The target is 4-hydroxybenzoyl-CoA thioesterase from Burkholderiales.

Target sequence: MNQETVYRIDVQFGDCDPAGIVFFPNFSRWMDAASHDYFIQRGLPPWREMPMLPHCVGAPLLEIHTRFHTSATYGERLTAYTCIDEWKGKVFIQRHRIMRGDTLICEGRETRALCVKQSDGRLKAVVVPEFIRAACDGAASLAPSERSLS

Starting minibinder sequence: GKKRVPVWEVTVFDLANFAFFDEEDRKELLKIVLKDVPFLKEEVEEALREATTVIYKSAKWEEVEEQ

Modelled complex:
């Protein structure tokens, strides 16, 4: 249903343990970056600038489930493919596949809640607005080649 | 043919983020994330009271297409 976005990863020496194997929390760091980048690639502004959603601060992670298939090392180029798996009111599910060429390195499933900041500083979960869902679910592409939003 | 390979899994609940929501939202959101891991309910609820993180790790053998 949903088109995957592409996020490129150059594995750095510092991303690895002494044996040269990626220290596993870095996959979560890359998936988190890919999660944010997904919405930008679908043509949405940063969360804090979201129209019609005052005081939006983002979609904090509630839970992530990661499956590790094989290892990666510094100097390798990986690609994260990200899409929305499901909209669940105030919550949405994103899926990531991190690939080295045709080899599946790991995959993740993130559960996030869209939220706004209240006047007392606490967060309130809000139903994901239709314009956000439409931007993600296959409305006309607003791919990065567009410069009309400067 | 198919072959068996180990698949290592990690599930992380970022319970510090839950602490910023009001009680009603926390209950609703917690129900959503525990749907597939009901056996962790007590551990997650205890950790939520302390605003900590729960990490669940497992390993499985899975069949994959041969390359």
């Amino acid at each position: 249903m949903n088109q995957e976005t592409v996020y490129r990863i150059d594995v750095q020496f510092g991303d690895c343990d002494p044996a040269g194997i990626v220290f596993f929390p870095n996959f979560s760091r890359w998936m988190d970056a890919a999660s944010h980048d997904y919405f930008i690639q679908r043509g949405l502004p940063p969360w804090r600038e979201m129209p019609m959603l005052p005081h939006c601060v983002g979609a904090p992670l509630l839970e992530i489930h990661t499956r590790f298939h094989t290892s990666a090392t510094y100097g390798e180029r990986l690609t994260a493919y990200t899409c929305i798996d499901e909209w669940k009111g105030k919550v949405f599910i994103q899926r990531h596949r991190i690939m080295r060429g045709d080899t599946l390195i790991c995959e993740g499933r993130e559960t996030r809640a869209l939220c706004v900041k209240q006047s007392d500083g606490r967060l309130k979960a809000v139903v994901v607005p239709e314009f956000i869902r439409a931007a993600c679910d296959g409305a006309a592409s607003l791919a990065p080649s567009e410069r009309s939003l400067s | 043919g198919k072959k068996r390979v180990p698949v290592w899994e990690v599930t992380v609940f970022d319970l510090a983020n839950f602490a910023f929501f009001d009680e009603e939202d926390r209950k609703e959101l917690l129900k959503i994330v525990l749907k597939d891991v009901p056996f962790l309910k007590e551990e997650v609820e205890e950790a939520l009271r302390e605003a900590t993180t729960v990490i669940y790790k497992s390993a499985k053998w899975e069949e994959v297409e041969e390359q």

Everything here is computational: structures and outcomes alike come from prediction, not from measurement.

## Mutant 1: Glu9

For this binder, Glu9 to Ser is predicted to be binding-neutral. In the template, meaning the best design so far and for now the starting sequence, Glu9 sits on the first strand, lies against target His65 and Arg67, and forms a salt bridge with the arginine. Serine still touches Arg67 but gives up the bridge and the histidine contact, so that charge pair seems dispensable. The template keeps Glu9.

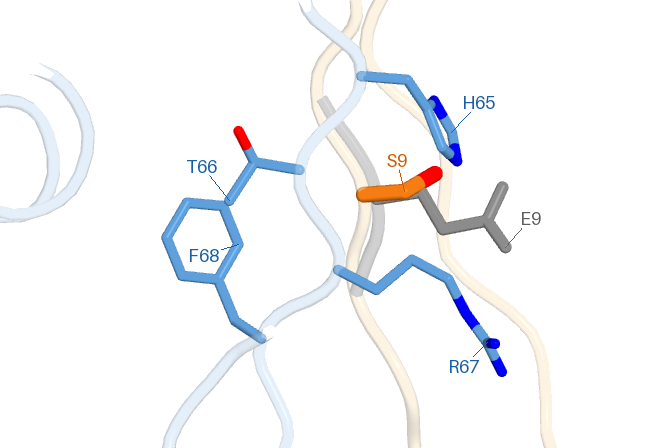
Binder Glu9 to Ser, with the old side chain in gray, the new one in orange, and target His65, Thr66, Arg67 and Phe68 in blue. Only one of the repeated predictions is pictured each time, with dashes for its possible hydrogen bonds; the text counts only contacts that most of the models share.

## Mutant 2: Ala19 and Glu62

Computationally, the binder carrying Ala19 to Leu and Glu62 to Asp binds comparably to the template. Ala19, in the first helix, makes a backbone hydrogen bond to target Arg122, whereas leucine only grazes that residue. On the second strand, the shorter Asp62 preserves the salt bridge to target Arg67 but sits near the like-charged target Glu107. Neither replacement is kept.

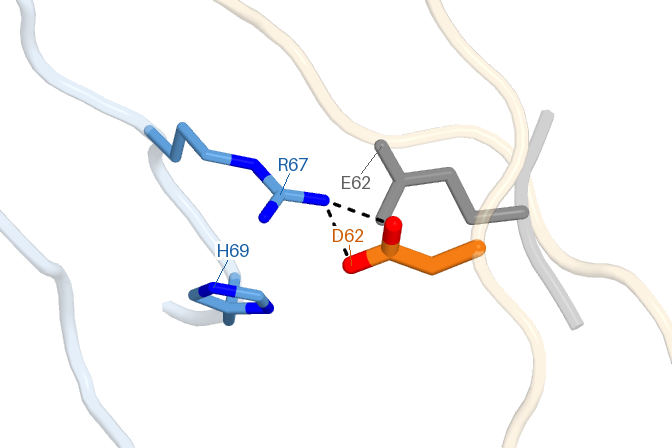
Binder Glu62 to Asp beside target Arg67 and His69.

## Mutant 3: Trp8

The Trp8 to Tyr replacement is judged inconsequential for predicted binding. Both aromatic residues rest against target Phe68 and share a main-chain hydrogen bond with it. The smaller ring apparently serves as well as the indole at this point on the first strand, and the template is unchanged.

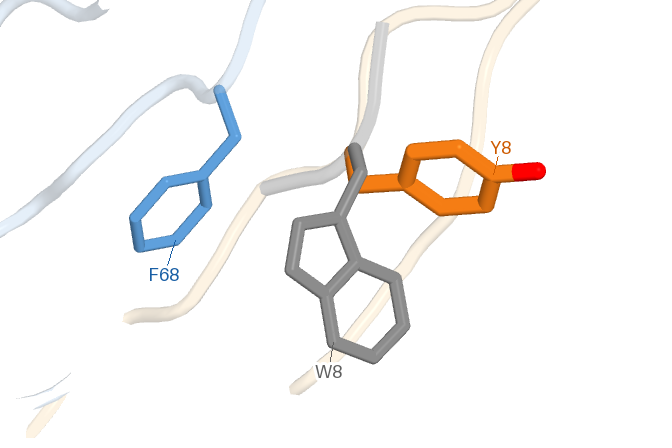
Binder Trp8 to Tyr next to target Phe68.

## Mutant 4: Val10 and Asp36

Together, Val10 to Lys and Asp36 to Glu are predicted to leave binding about where it was. Lys10 retains valine's backbone bond to target Thr66 and its contact with Phe68, and also reaches target Phe24. Loop residue Asp36 has no stable partner, while the longer glutamate bridges to target Lys88 and Arg109 and touches Ile93, though it approaches the acidic Glu86.

Meanwhile binder Val12, Ala19 and Val33 lose contacts, which may offset the additions. The pair is not carried forward.

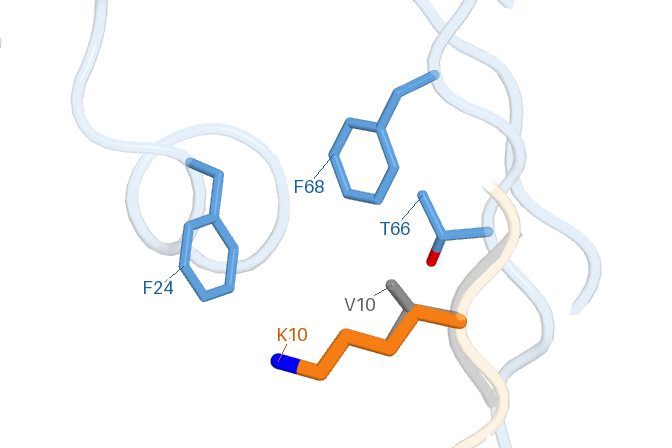
Binder Val10 to Lys among target Phe24, Thr66 and Phe68.

## Mutant 5: Ile32 and Val54

With Ile32 to Ala and Val54 to His, the binder is modelled to bind much as the template does. Ile32, on the second helix, leans on target Val91, but alanine only brushes Val91 and Lys88. Binder Leu29 picks up target Ala125, perhaps in compensation. Position 54, on the second strand, makes no lasting target contact with either side chain. The template stands.

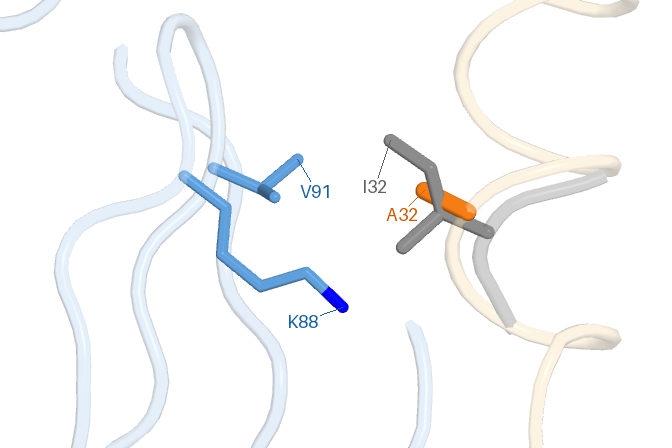
Binder Ile32 to Ala near target Lys88 and Val91.

## Mutant 6: Phe13

For Phe13 to Asn, the computed verdict is detrimental. Phe13 lies against target Glu63, in the stretch of the first strand that pairs with the target's backbone. The mutant cannot be placed on the target reliably, so its contacts cannot be read. Asparagine is smaller, polar and less inclined to form a strand, which could unsettle the pairing. Phe13 stays.

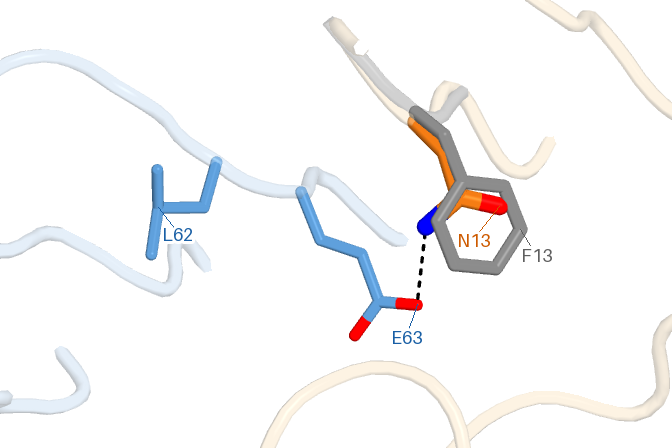
Binder Phe13 to Asn with target Leu62 and Glu63.

## Mutant 7: Asn17 and Glu62

In this binder, Asn17 to Leu with Glu62 to Val is expected to be neutral for binding. Leu17, in the first helix, still meets target Pro60 but cannot reproduce asparagine's hydrogen bond to the backbone of target Leu61. Val62 drops the salt bridge to target Arg67, and binder Phe21 slips off target Pro60 and Lys124. The contacts do not explain why these losses are tolerated. Neither replacement is adopted.

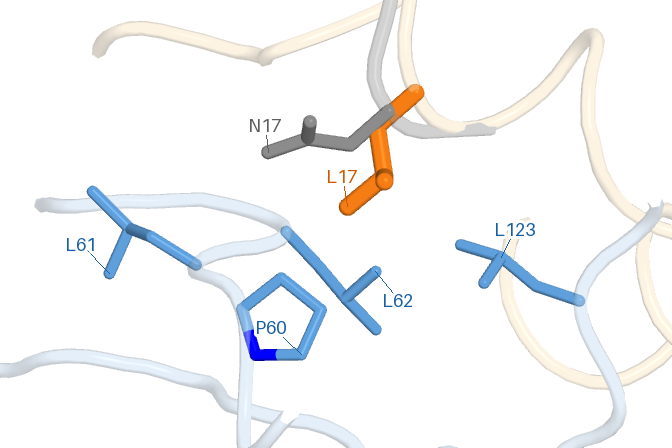
Binder Asn17 to Leu beside target Pro60, Leu61, Leu62 and Leu123.

## Mutant 8: Trp8

Computationally, the binder carrying Trp8 to Pro binds more favorably than the template. Proline keeps both the main-chain hydrogen bond and the side-chain contact with target Phe68, while binder Ala19 loses its bond to target Arg122. Nothing there accounts for the gain. Proline can still accept a hydrogen bond at its carbonyl, and its ring may restrain the backbone usefully in this particular sequence. This mutant becomes the template.

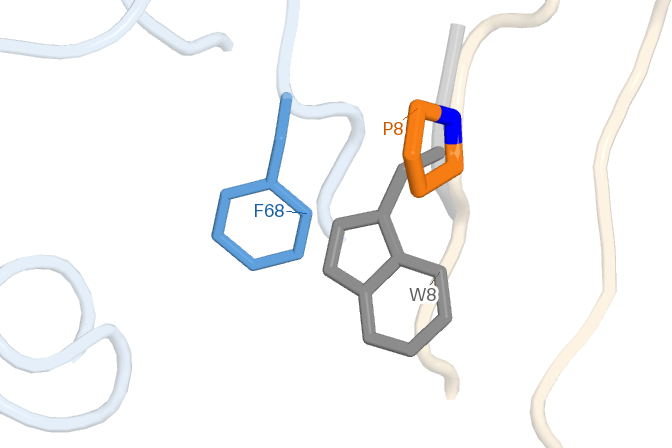
Binder Trp8 to Pro next to target Phe68.

## Mutant 9: Pro8 and Val33

Pro8 to Met combined with Val33 to Thr is judged detrimental to predicted binding. Met8 engages target Phe68 as proline does, and Thr33, on the second helix, keeps valine's contacts with target Leu62, Glu63 and Thr111. Binder Asp36 even gains a salt bridge to target Arg109.

The cost might come from a freer backbone at position 8 or from a hydroxyl beside the target's leucine, but the two cannot be separated. The template retains Pro8 and Val33.

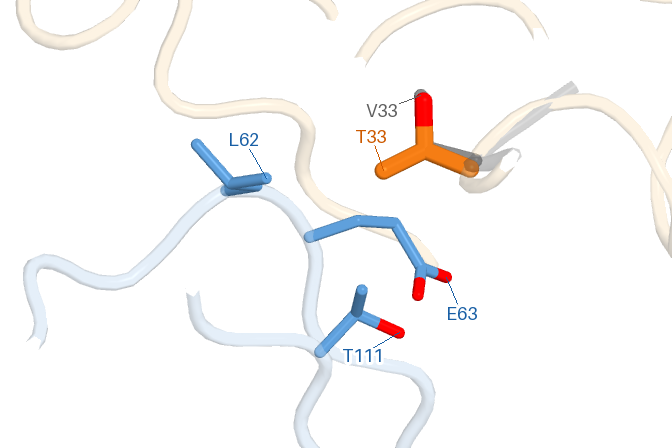
Binder Val33 to Thr against target Leu62, Glu63 and Thr111.

## Mutant 10: Thr11 and Phe20

For this binder, Thr11 to Arg with Phe20 to Gln is predicted to help binding greatly. On the first strand, Thr11 touches target Glu63 and hydrogen-bonds to His65. Arginine instead lies along the histidine and forms a salt bridge with the glutamate. In the first helix, Gln20 preserves phenylalanine's backbone bond and contact with target Leu123.

Elsewhere, binder Glu9 gains a hydrogen bond to target His65, binder Asp22 a main-chain bond to Leu123, and binder Lys57 a contact with target Phe24. The new charge pair is an attractive explanation, although either replacement could contribute. Both enter the template.

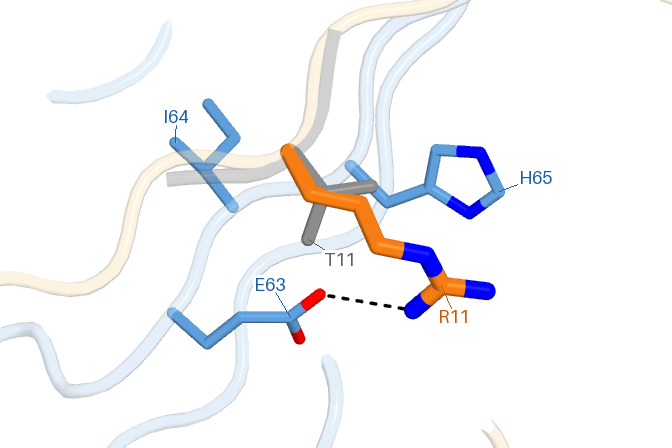
Binder Thr11 to Arg alongside target Glu63, Ile64 and His65.

## Mutant 11: Glu28 and Ile32

The binder with Glu28 to Asp and Ile32 to Leu, both on the second helix, is modelled to bind less favorably than the template. Glu28 forms a salt bridge with target Lys90 that aspartate, a methylene shorter, does not sustain. Leu32 still meets target Val91. Other contacts shift both ways, with binder Leu29 gaining target Ala125 and binder Val12 losing target Ile64. Either the shorter reach or the altered branching may be responsible, and both replacements are dropped.

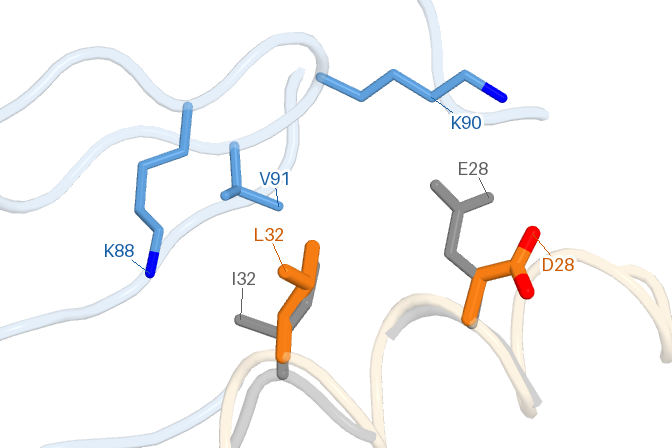
Binder Glu28 to Asp and Ile32 to Leu near target Lys88, Lys90 and Val91.

## Mutant 12: Val12 and Asp14

For Val12 to Leu plus Asp14 to Leu, the predicted verdict is unfavorable. These first-strand positions keep their backbone bonds to target Ile64 and Leu62, respectively. Leu12 still touches Ile64, and Leu14 adds a contact with target Leu61. However, binder Val10 and Lys57 both lose target Phe24, suggesting that the extra bulk changes how the binder seats. The template is unchanged.

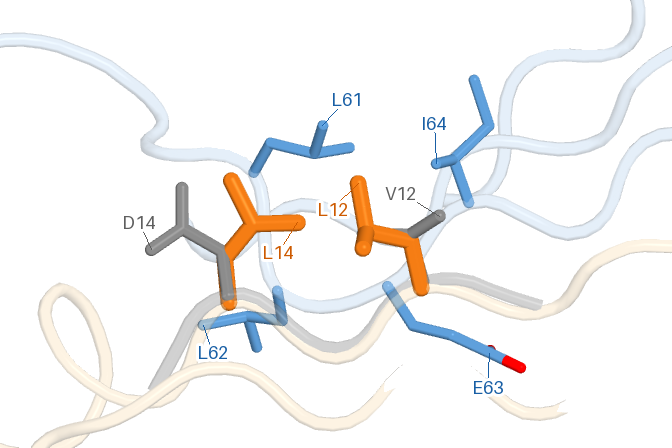
Binder Val12 to Leu and Asp14 to Leu along target Leu61, Leu62, Glu63 and Ile64.

## Mutant 13: Asp25

Here Asp25 to Glu is predicted to hinder binding. From the second helix, Asp25 bridges to target Lys90 and Lys124 and hydrogen-bonds to the backbone of Ala125. Glutamate holds Lys90 and Ala125 but lets go of Lys124. In the adjoining binder loop, Phe21 loses target Pro60 and Asp22 loses its main-chain bond to target Leu123. Since the charge is the same, side-chain length is the likely cause. Asp25 remains.

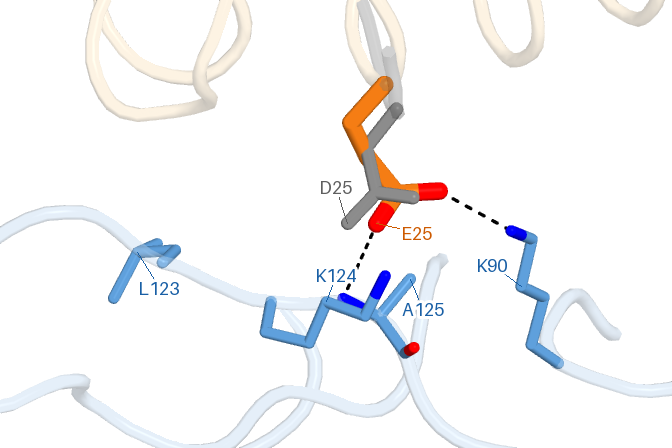
Binder Asp25 to Glu among target Lys90, Leu123, Lys124 and Ala125.

## Mutant 14: Phe21

Computationally, the binder carrying Phe21 to Tyr binds far less favorably than the template. This loop residue nestles in a largely nonpolar site formed by target Pro60, Cys115, Leu123, Lys124 and Ala125. Tyrosine loses Pro60, though its backbone gains a bond to target Arg122. Binder Asp22 also loses its main-chain bond to Leu123, and binder Asp25 no longer rests against Ala125.

The site probably accommodates the added hydroxyl poorly, displacing the ring and its neighbors. Phe21 is retained.

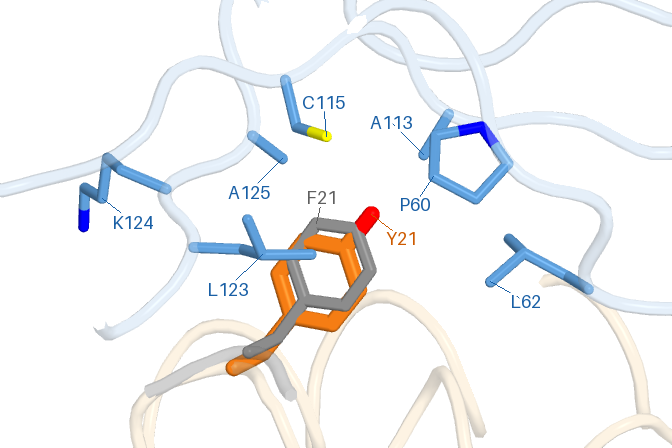
Binder Phe21 to Tyr with target Pro60, Leu62, Ala113, Cys115, Leu123, Lys124 and Ala125.

## Mutant 15: Arg11 and Asp22

Arg11 to Thr with Asp22 to Glu is judged strongly detrimental to predicted binding. Threonine resumes its earlier contacts with target Glu63 and His65, without the salt bridge. Glu22 keeps the loop's backbone bond to target Leu123 and its bridge to Lys124, and now lies against that lysine. Binder Val10 and Lys57 lose target Phe24. The result fits an important role for Arg11, though the longer acid may share the blame. Neither replacement is kept.

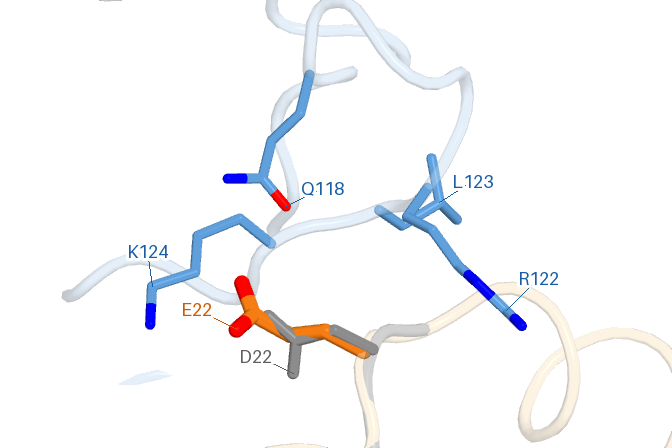
Binder Asp22 to Glu beside target Gln118, Arg122, Leu123 and Lys124.

## Mutant 16: Asp22 and Val33

For this binder, Asp22 to Ile with Val33 to Asn is expected to hinder binding severely. In the template, Asp22 bonds to target Leu123 and Lys124, while Val33 sits against target Glu63 and Thr111. The mutant has no dependable placement on the target. Isoleucine cannot form the salt bridge, and asparagine puts an amide where a nonpolar side chain fitted, so either could plausibly do harm. The template stands.

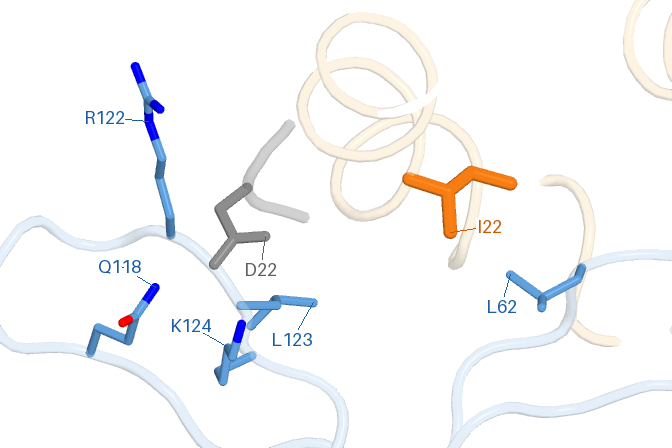
Binder Asp22 to Ile, with the mutant laid onto the template's pose, near target Leu62, Gln118, Arg122, Leu123 and Lys124.

## Mutant 17: Pro8 and Ala47

Carrying Pro8 to Trp and Ala47 to Gly, the binder is computed to bind comparably to the template. Tryptophan makes the same kinds of contact with target Phe68 as proline, and position 47, in the third helix, has no persistent target contact either way. Proline's earlier advantage may therefore depend on the surrounding sequence, including the accompanying glycine. Pro8 and Ala47 stay.

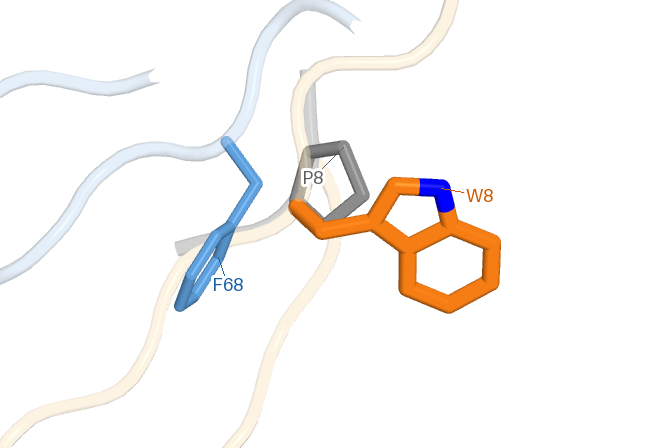
Binder Pro8 to Trp next to target Phe68.

## Mutant 18: Lys3 and Phe18

For Lys3 to Arg together with Phe18 to Ile, the predicted verdict is beneficial. Neither lysine nor arginine at position 3, early in the first strand, engages the target steadily. In the first helix, Ile18 takes over phenylalanine's contact with target Leu62, while binder Val33 loses target Thr111. A compact aliphatic group may fit the leucine better, but the contacts show no clear cause and neither replacement is tested alone. Both join the template.

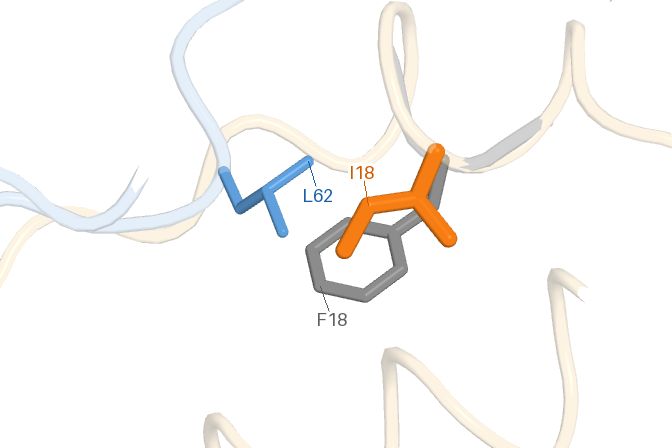
Binder Phe18 to Ile against target Leu62.

## Mutant 19: Asp14 and Thr53

Asp14 to Asn with Thr53 to Glu is predicted to hinder binding. Asn14 keeps the backbone bond to target Leu62 and adds a close contact with it, while position 53, on the second strand, finds no regular partner before or after. Binder Val33 regains target Thr111, but binder Val10 and Lys57 lose target Phe24, and binder Glu62 loses its bridge to target Arg67. Both replacements alter charge and may act indirectly on the strands. Neither is adopted.

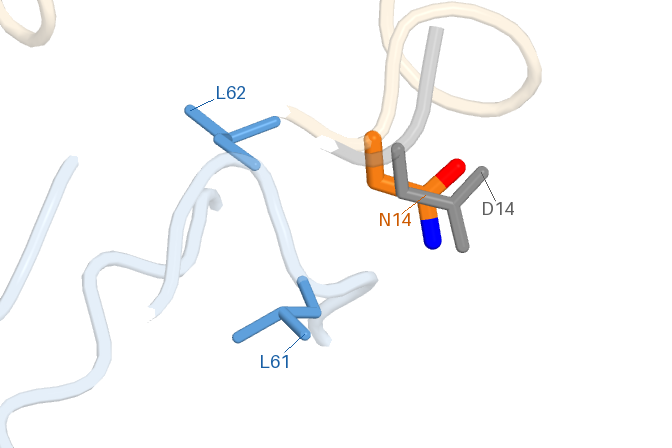
Binder Asp14 to Asn beside target Leu61 and Leu62.

## The resulting design

The best design overall is mutant 18, predicted to bind far better than the starting sequence, with a confidently modelled interface. It carries Lys3 to Arg, Trp8 to Pro, Thr11 to Arg, Phe18 to Ile and Phe20 to Gln.

Final sequence: GKRRVPVPEVRVFDLANIAQFDEEDRKELLKIVLKDVPFLKEEVEEALREATTVIYKSAKWEEVEEQ

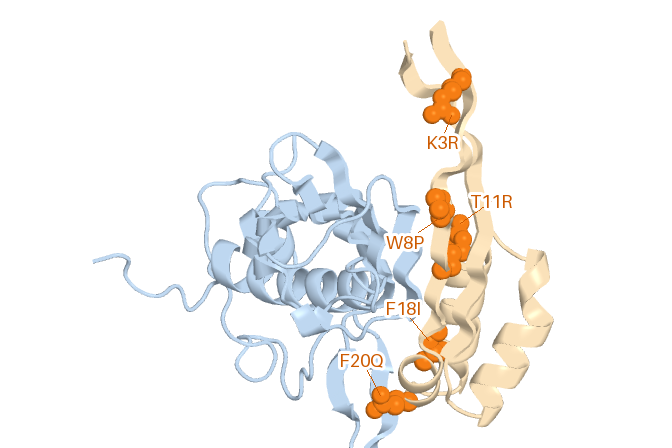
The whole final complex, with the target in pale blue, the binder in pale orange, and side chains that differ from the start as orange spheres.

## What this target wants from a binder

The predictions favor a binder strand, residues 8 to 14, whose backbone pairs with target Phe68, Thr66, Ile64 and Leu62. Along it they prefer phenylalanine to asparagine at 13 and, judging from paired replacements, a long positive side chain at 11 facing target Glu63. Proline at 8 helps in one setting, though aromatic residues also serve, and positions 9 and 10 appear more forgiving.

They also favor a closely fitted loop and helix against target Leu123 to Ala125, with an unsubstituted phenyl ring at binder position 21 and a short acid at 25, and probably at 22, to pair with target Lys124. Aliphatic side chains at binder positions 18, 29 and 33 cover target Leu62 in the best design.

The clearest things to avoid are a hydroxyl on binder Phe21, a longer acid at 25 and asparagine at 13. With less certainty, because the replacements come in pairs, the predictions also disfavor polar residues at 33, a shorter acid at 28 and leucines at 12 and 14. On this surface, extra contacts do not reliably improve predicted binding, and even a conservative replacement can weaken it sharply.